# A minibinder for a PIN domain-containing protein from Burkholderiales

A histidine on a target helix is the landmark of this site on a PIN domain-containing protein from Burkholderiales. Separate helices of an 88-residue minibinder converge on it, beside a hydrophobic surface bordered by aspartates. All structures and binding outcomes here are computed rather than measured.

Target sequence: MTPAEAGRAVVLDTNVALDLLLFQDPRTAELQQALAQGRLHWLVLPGMRAEFARVLDYPHLQAWRQSHGRSADAALAAFDAASRTVQAVPSVAVRCSDPDDQPFIDLAVAHRALLLSKDRAVLATRTRLAALGVDVLQQLLTKRHAGAALHGVEDHVKLAHCSYM

Starting binder: MVKLEERMSKIDIEALKKVIKFWKEKGRLPTKKELIKLLKVEPKDFDKKIFFRMLDHYFNELEKLNEIEDKDLKEFIKFFKKEMRKNQ

Predicted starting complex, target first:
């Protein structure tokens, strides 16, 4: 077993991946650190990479990138450097009302992963996914940034929170 | 919206104007189908959640620079951010 395999799997929906790699949203700082330190391992399917690449060229997002000097190649290189492509997995009985998000759920269940998503349709499956070993979170927080009281009220991060310490 | 042209691409400014007009007329954000028609984009090249996330980033930048003088835009941004908290 390698040290890289000791961390927990994490699955990101496309919007979270864009926040991390394109928009560089400050609220993804803990996620970036956890990936860089090997505490989380970002798993993807080839179709998820293809979707990320495709959305970078949507006309409005392409226009955003040009106005901010952000290249698609740099975002894809960052995607490839931060993620690990894994094999396709079976679809699960827990269904998301948005079929475009179902692959993220399927992958997260197969790996008992942390699933990061802000999408209401994904969040609606949270209780059923917890029964399958998947923790659904909107944002990864730390004790240093959020304080102990805020971390203590977010049940979805308790195990990950404890493993940080 | 001369200050917007310094911060946003022309295509995104035109899209924002259409969304604000829709909001002034209907009192809500457009659906995905309404946005596709309003912005004249191909469905396969458009995602509502990504588009709104992009707008949120623009608005955060504009607010940090304290460059928003248009009353309708200020009111729209306040409405928009409230809606994003409910839907994200």
């Amino acid at each position: 077993m390698t040290p890289a395999e000791a961390g927990r799997a994490v699955v990101l929906d496309t919007n979270v991946a864009l926040d991390l790699l394109l928009f560089q949203d400050p609220r993804t700082a803990e996620l970036q650190q956890a990936l860089a330190q090997g505490r989380l391992h970002w798993l993807v399917l080839p179709g998820m990479r293809a979707e990320f690449a495709r959305v970078l060229d949507y006309p409005h997002l392409q226009a955003w990138r040009q106005s901010h000097g952000r290249s698609a190649d740099a975002a894809l290189a960052a995607f490839d450097a931060a993620s690990r492509t894994v094999q396709a997995v079976p679809s699960v009985a827990v269904r998301c009302s948005d079929p475009d998000d179902q692959p993220f759920i399927d992958l997260a269940v197969a790996h008992r992963a942390l699933l990061l998503s802000k999408d209401r349709a994904v969040l609606a499956t949270r209780t059923r996914l917890a029964a399958l070993g998947v923790d659904v979170l909107q944002q990864l927080l730390t004790k240093r940034h959020a304080g102990a009281a805020l971390h203590g009220v977010e049940d979805h991060v308790k195990l990950a929170h404890c493993s940080y310490m | 919206m001369v200050k917007l042209e310094e911060r946003m691409s022309k295509i995104d400014i035109e899209a924002l104007k259409k969304v604000i007009k829709f909001w002034k007329e209907k009192g809500r954000l457009p659906t995905k189908k309404e946005l596709i028609k309003l912005l004249k984009v191909e469905p396969k090249d458009f995602d509502k959640k990504i588009f709104f996330r992009m707008l949120d980033h623009y608005f955060n930048e504009l607010e940090k620079l304290n460059e928003i003088e248009d009353k309708d835009l200020k009111e729209f941004i306040k409405f928009f951010k409230k809606e994003m908290r409910k839907n994200q």

That histidine is target His60, met by binder Ile11 and Asp12 from helix 1 and by Phe51 and Met54 from helix 3. Helix 3 supplies most of the remaining interface.

## Trial 1: D56E and H57R

In helix 3, binder Asp56 grazes target Arg27, while His57 rests on target Phe23 and Asp25. With both mutated, predicted binding is weaker. Glu56 makes no lasting contact. Arg57 keeps the packing and forms a salt bridge with Asp25, but it also approaches Arg27, and that repulsion may outweigh the gain.

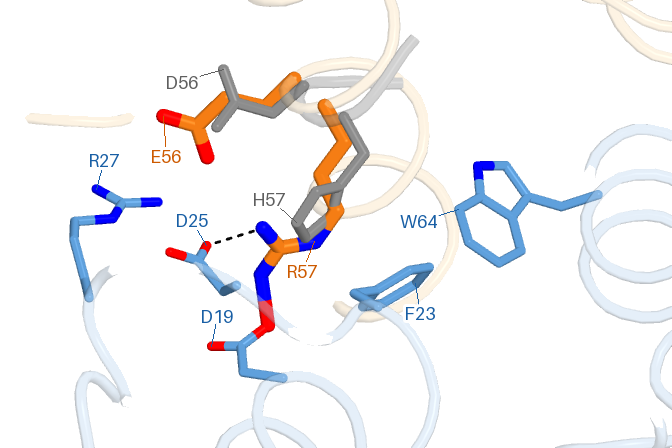
H57R and D56E near target Phe23, Asp25 and Arg27, with old side chains gray, new ones orange and target residues blue. In every panel, a dashed line is a polar contact in that particular model; only those that persist from model to model count as bonds in the text.

## Trial 2: I11E and D56F

Binder Ile11 lies against target His60, and Asp56 sits at the margin by target Arg27. Predicted binding is essentially unchanged, so the starting design remains the incumbent. Glu11 only brushes His60, while Phe56 reaches the target's terminal Met165, so a loss and a gain may cancel.

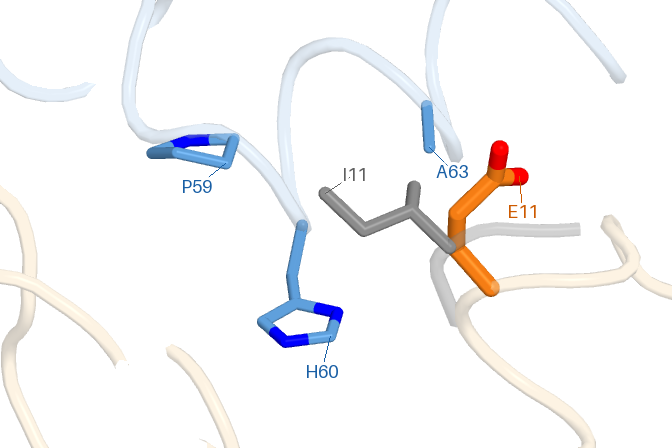
I11E beside target Pro59, His60 and Ala63.

## Trial 3: K17R, D45E and D56W

Binder Lys17 has no regular partner, loop residue Asp45 skims target Tyr58 and Pro59, and Asp56 grazes target Arg27. This variant is predicted to bind better, and all three mutations are carried forward.

Arg17 stays off the target, Glu45 remains marginal, and Trp56 only brushes target Asp25 and Arg27. Binder Ile11 gains packing against target Pro59, but the contacts do not show which mutation is responsible.

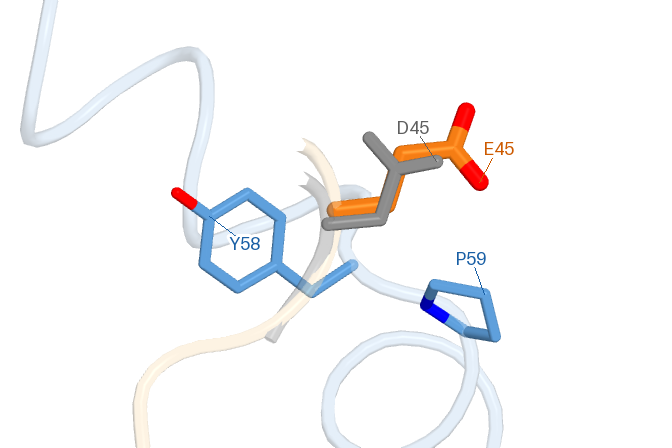
D45E next to target Tyr58 and Pro59.

## Trial 4: K44L, K49Q and H57I

Binder Lys44 lightly touches target Tyr58, and Lys49 forms salt bridges with target Asp98, Asp101 and Asp119. Binder His57 hydrogen-bonds to target Asp19 while resting on Phe23 and Asp25. The mutant is predicted to bind worse than the incumbent.

Leu44 stays peripheral, Gln49 hydrogen-bonds to target Asn15, and Ile57 lies against target Phe23 and Trp64. Removing the positive charge from an acidic cluster is the likeliest cost, though losing the histidine's hydrogen bond may contribute.

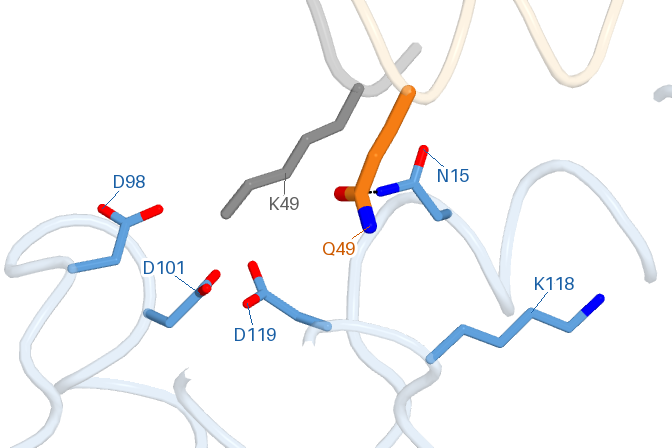
K49Q among target Asn15, Asp98, Asp101 and Asp119.

## Trial 5: A15Q, K44R and E45M

These binder residues make only glancing contacts: Ala15 with target His60, Lys44 with target Tyr58, and Glu45 with Tyr58 and Pro59. Predicted binding becomes much weaker.

Gln15 and Arg44 remain marginal. Met45 settles against Tyr58 and Pro59, but binder Ser9 loses its packing on target Ala63, as does Ile11 on Pro59 and His60. The loop may gain its hold at the expense of helix 1.

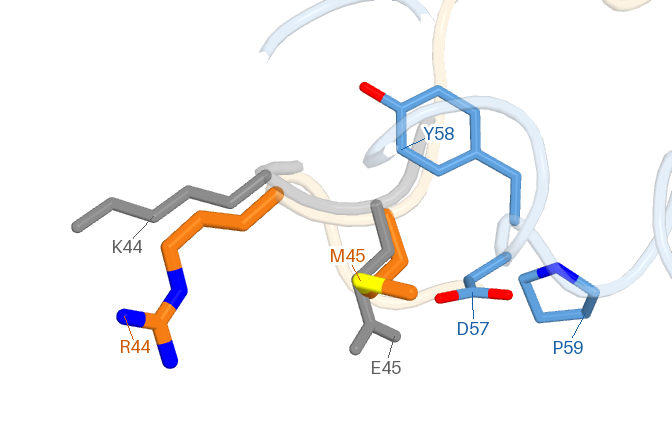
E45M and K44R by target Asp57, Tyr58 and Pro59.

## Trial 6: A15Q, E45L and I50W

Binder Ala15 and Glu45 are peripheral, whereas Ile50 nestles against target Leu18 and Val55. The variant is predicted to bind far worse. The complex cannot be modelled reliably, so there are no new contacts to interpret. Tryptophan may be too bulky for this hydrophobic spot, but its effect is not isolated.

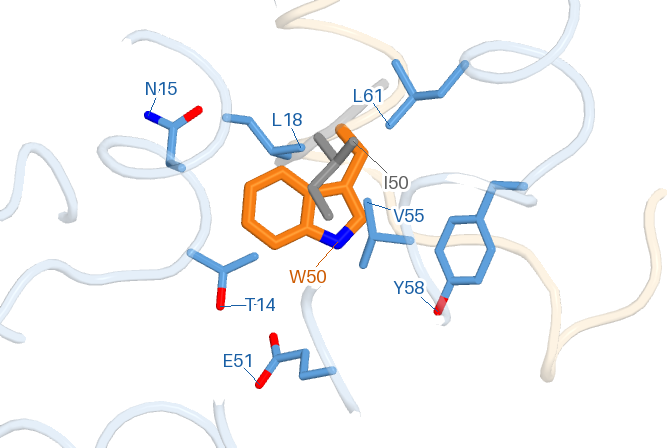
I50W with target Leu18, Val55, Tyr58 and Leu61.

## Trial 7: E45K and E61L

Binder Glu45 skims target Tyr58 and Pro59, while Glu61 lies against target His68 and hydrogen-bonds to it. Replacing both sharply weakens predicted binding.

Lys45 leans on Tyr58, but the Leu61 side chain cannot hydrogen-bond and scarcely reaches His68. Binder Lys49 also loses its bridge to target Asp101, and Ile11 loses some packing. Either mutation could be responsible.

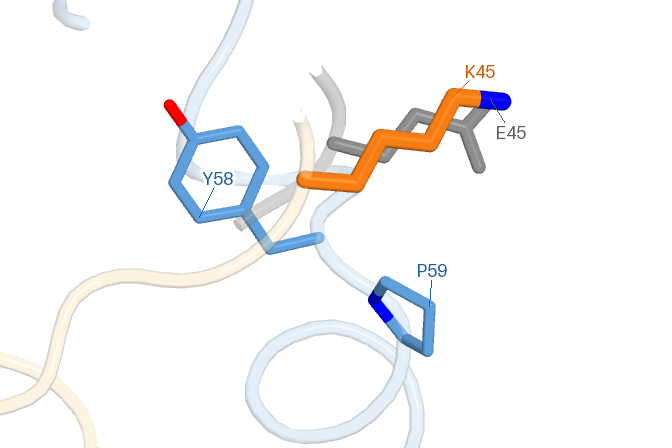
E45K alongside target Tyr58 and Pro59.

## Trial 8: R7S, K49H and W56Y

Binder Arg7 grazes target Ser67 and His68, Trp56 brushes target Asp25 and Arg27, and Lys49 engages the aspartate cluster. Predicted binding is far weaker than the incumbent's.

Ser7 has no lasting contact, Tyr56 stays marginal, and His49 merely skims target Asn15. Histidine is shorter than lysine and mostly neutral, which probably explains the missing salt bridges.

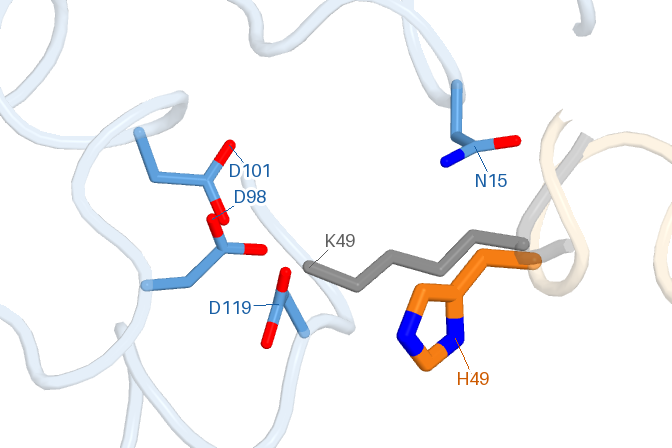
K49H with target Asn15, Asp98, Asp101 and Asp119.

## Trial 9: F46W, K49E and N87L

Binder Lys49 bridges the same aspartates, Phe46 lightly touches target Tyr58, and Asn87 grazes target Lys118 and Arg120. This combination is predicted to bind much worse.

Trp46 makes only faint contacts and Leu87 none that persist. Glu49 loses the salt bridges, and the cluster would be expected to repel it. Each replacement of Lys49 comes with other mutations, but together they suggest that this site needs a positive charge.

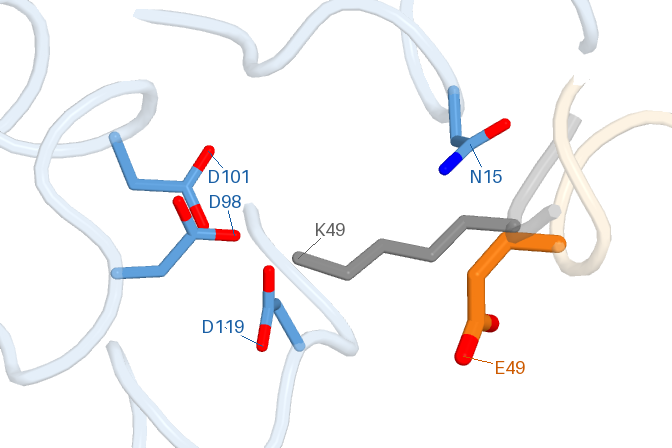
K49E shown with target Asn15, Asp98, Asp101 and Asp119.

## Trial 10: I11S, D12W and Q88Y

Binder Ile11 covers target Pro59, His60 and Ala63, and Asp12 hydrogen-bonds to His60. The binder's terminal Gln88 loosely meets target Lys118, Arg120, Leu123 and Gln138. The result is much weaker predicted binding.

Trp12 bonds to the His60 backbone and lies against His60 and Ala63, while Tyr88 stays peripheral. Little Ser11 gives up the isoleucine's packing, however, and binder Ser9 loses its hold on Ala63. Bulk at position 12 apparently does not compensate.

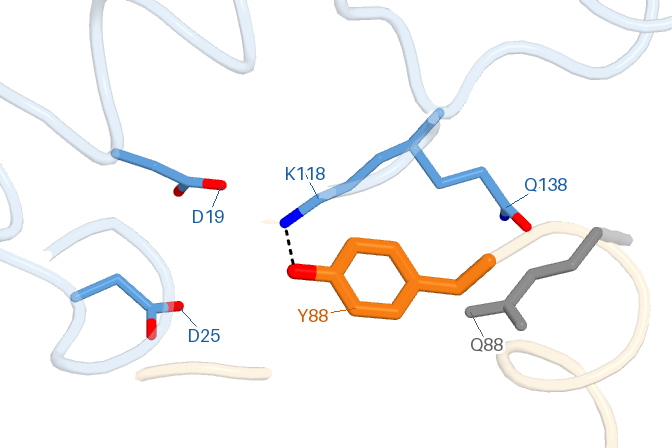
Q88Y near target Lys118 and Gln138, with the old binder overlaid on the new pose.

## Trial 11: R7K, D12Q and Q88L

Binder Arg7 and Gln88 sit at the fringes, and Asp12 bonds to target His60. Predicted binding holds about level, and the incumbent stays.

Lys7 remains marginal. Gln12 bonds to the His60 backbone and rests on target Ala63, while Leu88 makes backbone hydrogen bonds with target Arg27 and Lys118. Lost packing at binder Ser9 and Ile11 may offset these gains.

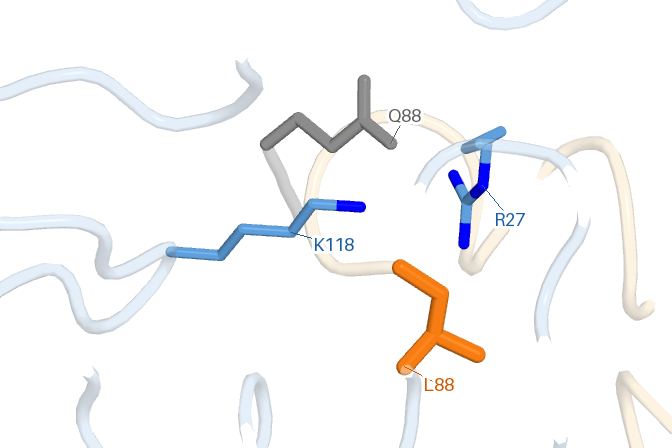
Q88L near target Arg27 and Lys118, with the old binder overlaid on the new pose.

## Trial 12: I11E and E45D

Binder Ile11 sits on target Pro59, His60 and Ala63, and Glu45 skims target Tyr58 and Pro59. The double mutant is predicted to bind worse.

Asp45 keeps the same faint contacts, but Glu11 only grazes His60 and Ala63. Lost hydrophobic packing is a plausible cause. In trial 2, Ile11 had less packing to lose, and Phe56 may have compensated.

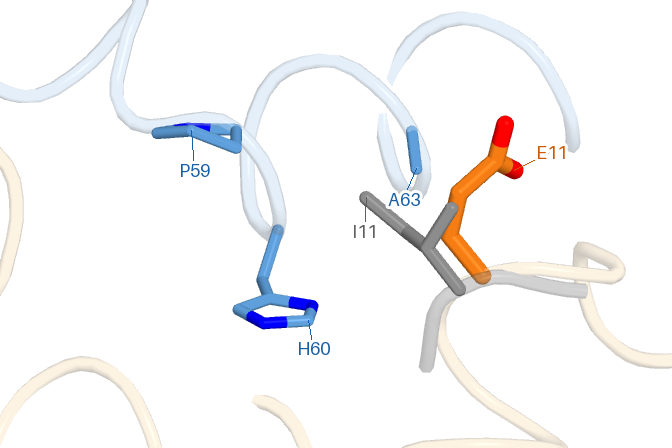
I11E with target Pro59, His60 and Ala63.

## Trial 13: K44G, D47S and E61D

Binder Lys44 and Asp47 brush target Tyr58, while Glu61 bonds to target His68. Predicted binding weakens greatly.

Gly44 and Ser47 still brush the tyrosine, but Asp61 loses both the hydrogen bond and the packing with His68. It keeps the charge and is one methylene shorter, which suggests that reach matters. Glycine may also loosen the loop.

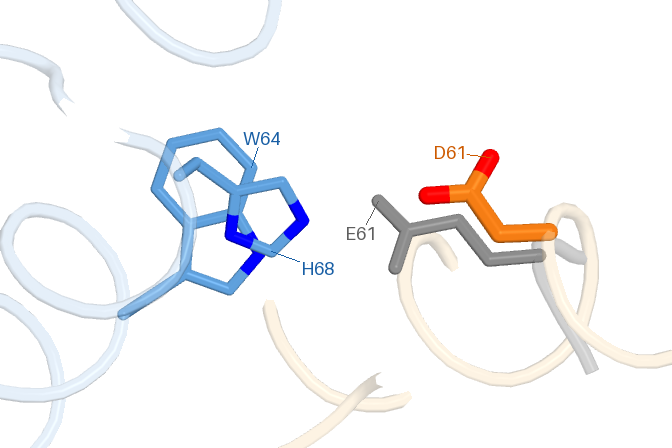
E61D beside target Trp64 and His68.

## Trial 14: D12N and I50V

Binder Asp12 hydrogen-bonds to target His60, and Ile50 rests on target Leu18 and Val55. Predicted binding is stronger, making this variant the incumbent.

Asn12 lies against His60 and bonds to its backbone, where an amide can donate a hydrogen bond that a carboxylate cannot. Val50 keeps the same partners. Binder Lys44 and Asp47 now engage target Tyr58, and Lys49 adds a backbone hydrogen bond with target Asn15, suggesting slightly closer seating.

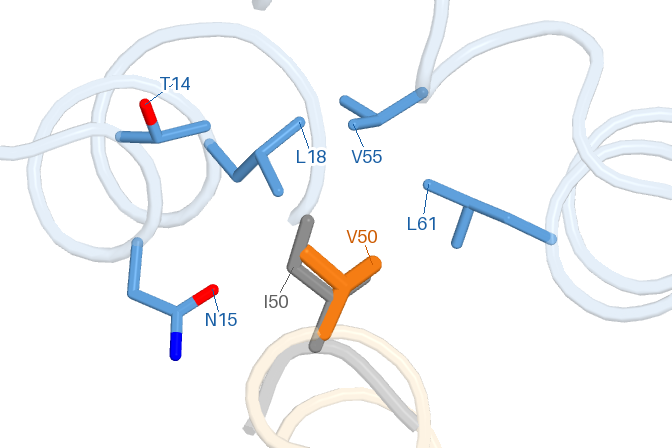
I50V among target Asn15, Leu18, Val55 and Leu61.

## Trial 15: E45D and V50I

Binder Glu45 grazes target Tyr58 and Pro59, and Val50 sits against target Leu18 and Val55. There is no appreciable change in predicted binding, so neither mutation is kept.

Both new residues retain those contacts, while binder Lys44 and Asp47 lose their hold on Tyr58. Since isoleucine returns without evident cost, Asn12 is the likelier source of the preceding gain, although E45D prevents a clean comparison.

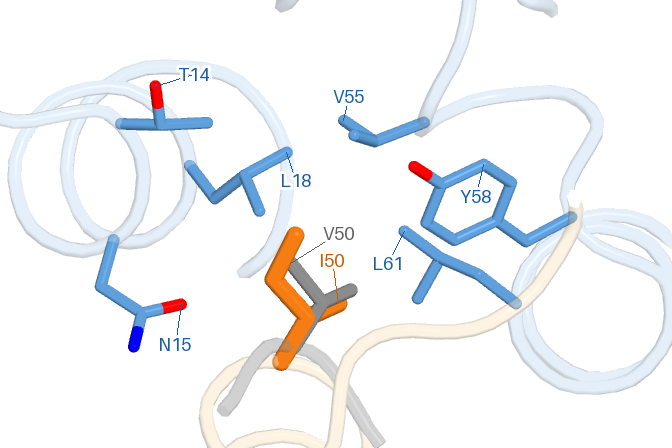
V50I among target Leu18, Val55, Tyr58 and Leu61.

## The final design

The best design is that of trial 14: MVKLEERMSKINIEALRKVIKFWKEKGRLPTKKELIKLLKVEPKEFDKKVFFRMLWHYFNELEKLNEIEDKDLKEFIKFFKKEMRKNQ

It carries D12N, K17R, D45E, I50V and D56W. It is predicted to bind far better than the starting design, and its interface is modelled with confidence.

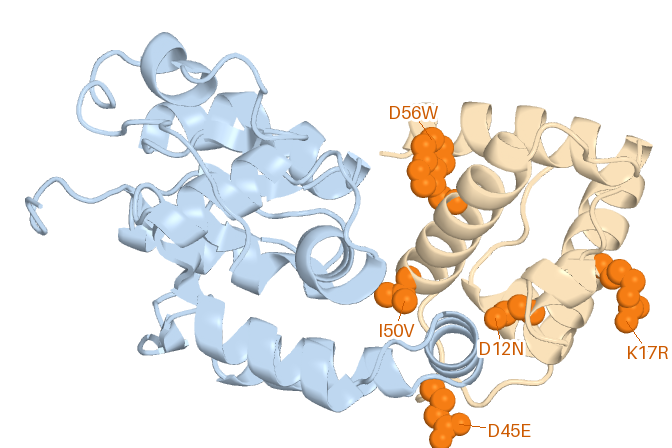
The final complex, with the target pale blue, the binder pale orange and side chains that differ from the start as orange spheres.

## What this target wants

The predictions favor a helix that offers positive charges to the target's aspartates: binder Lys49 for Asp98, Asp101 and Asp119, and binder Arg53 for Asp19 and Asp25. Valine or isoleucine at position 50 suits target Leu18 and Val55. Binder Phe51, Met54 and Tyr58 cover the surface around target Phe23, His60 and Trp64, although they, like Arg53, are never varied.

Around this core, the favored design uses binder His57 to bond with target Asp19 and Glu61 to reach target His68. At target His60, it pairs hydrophobic Ile11 with the small amide of Asn12.

With the caveat that mutations come in groups, the predictions argue against removing the positive charge at binder position 49, crowding position 50, shortening Glu61 or making it nonpolar, and trading helix 1 packing for new contacts at the rim.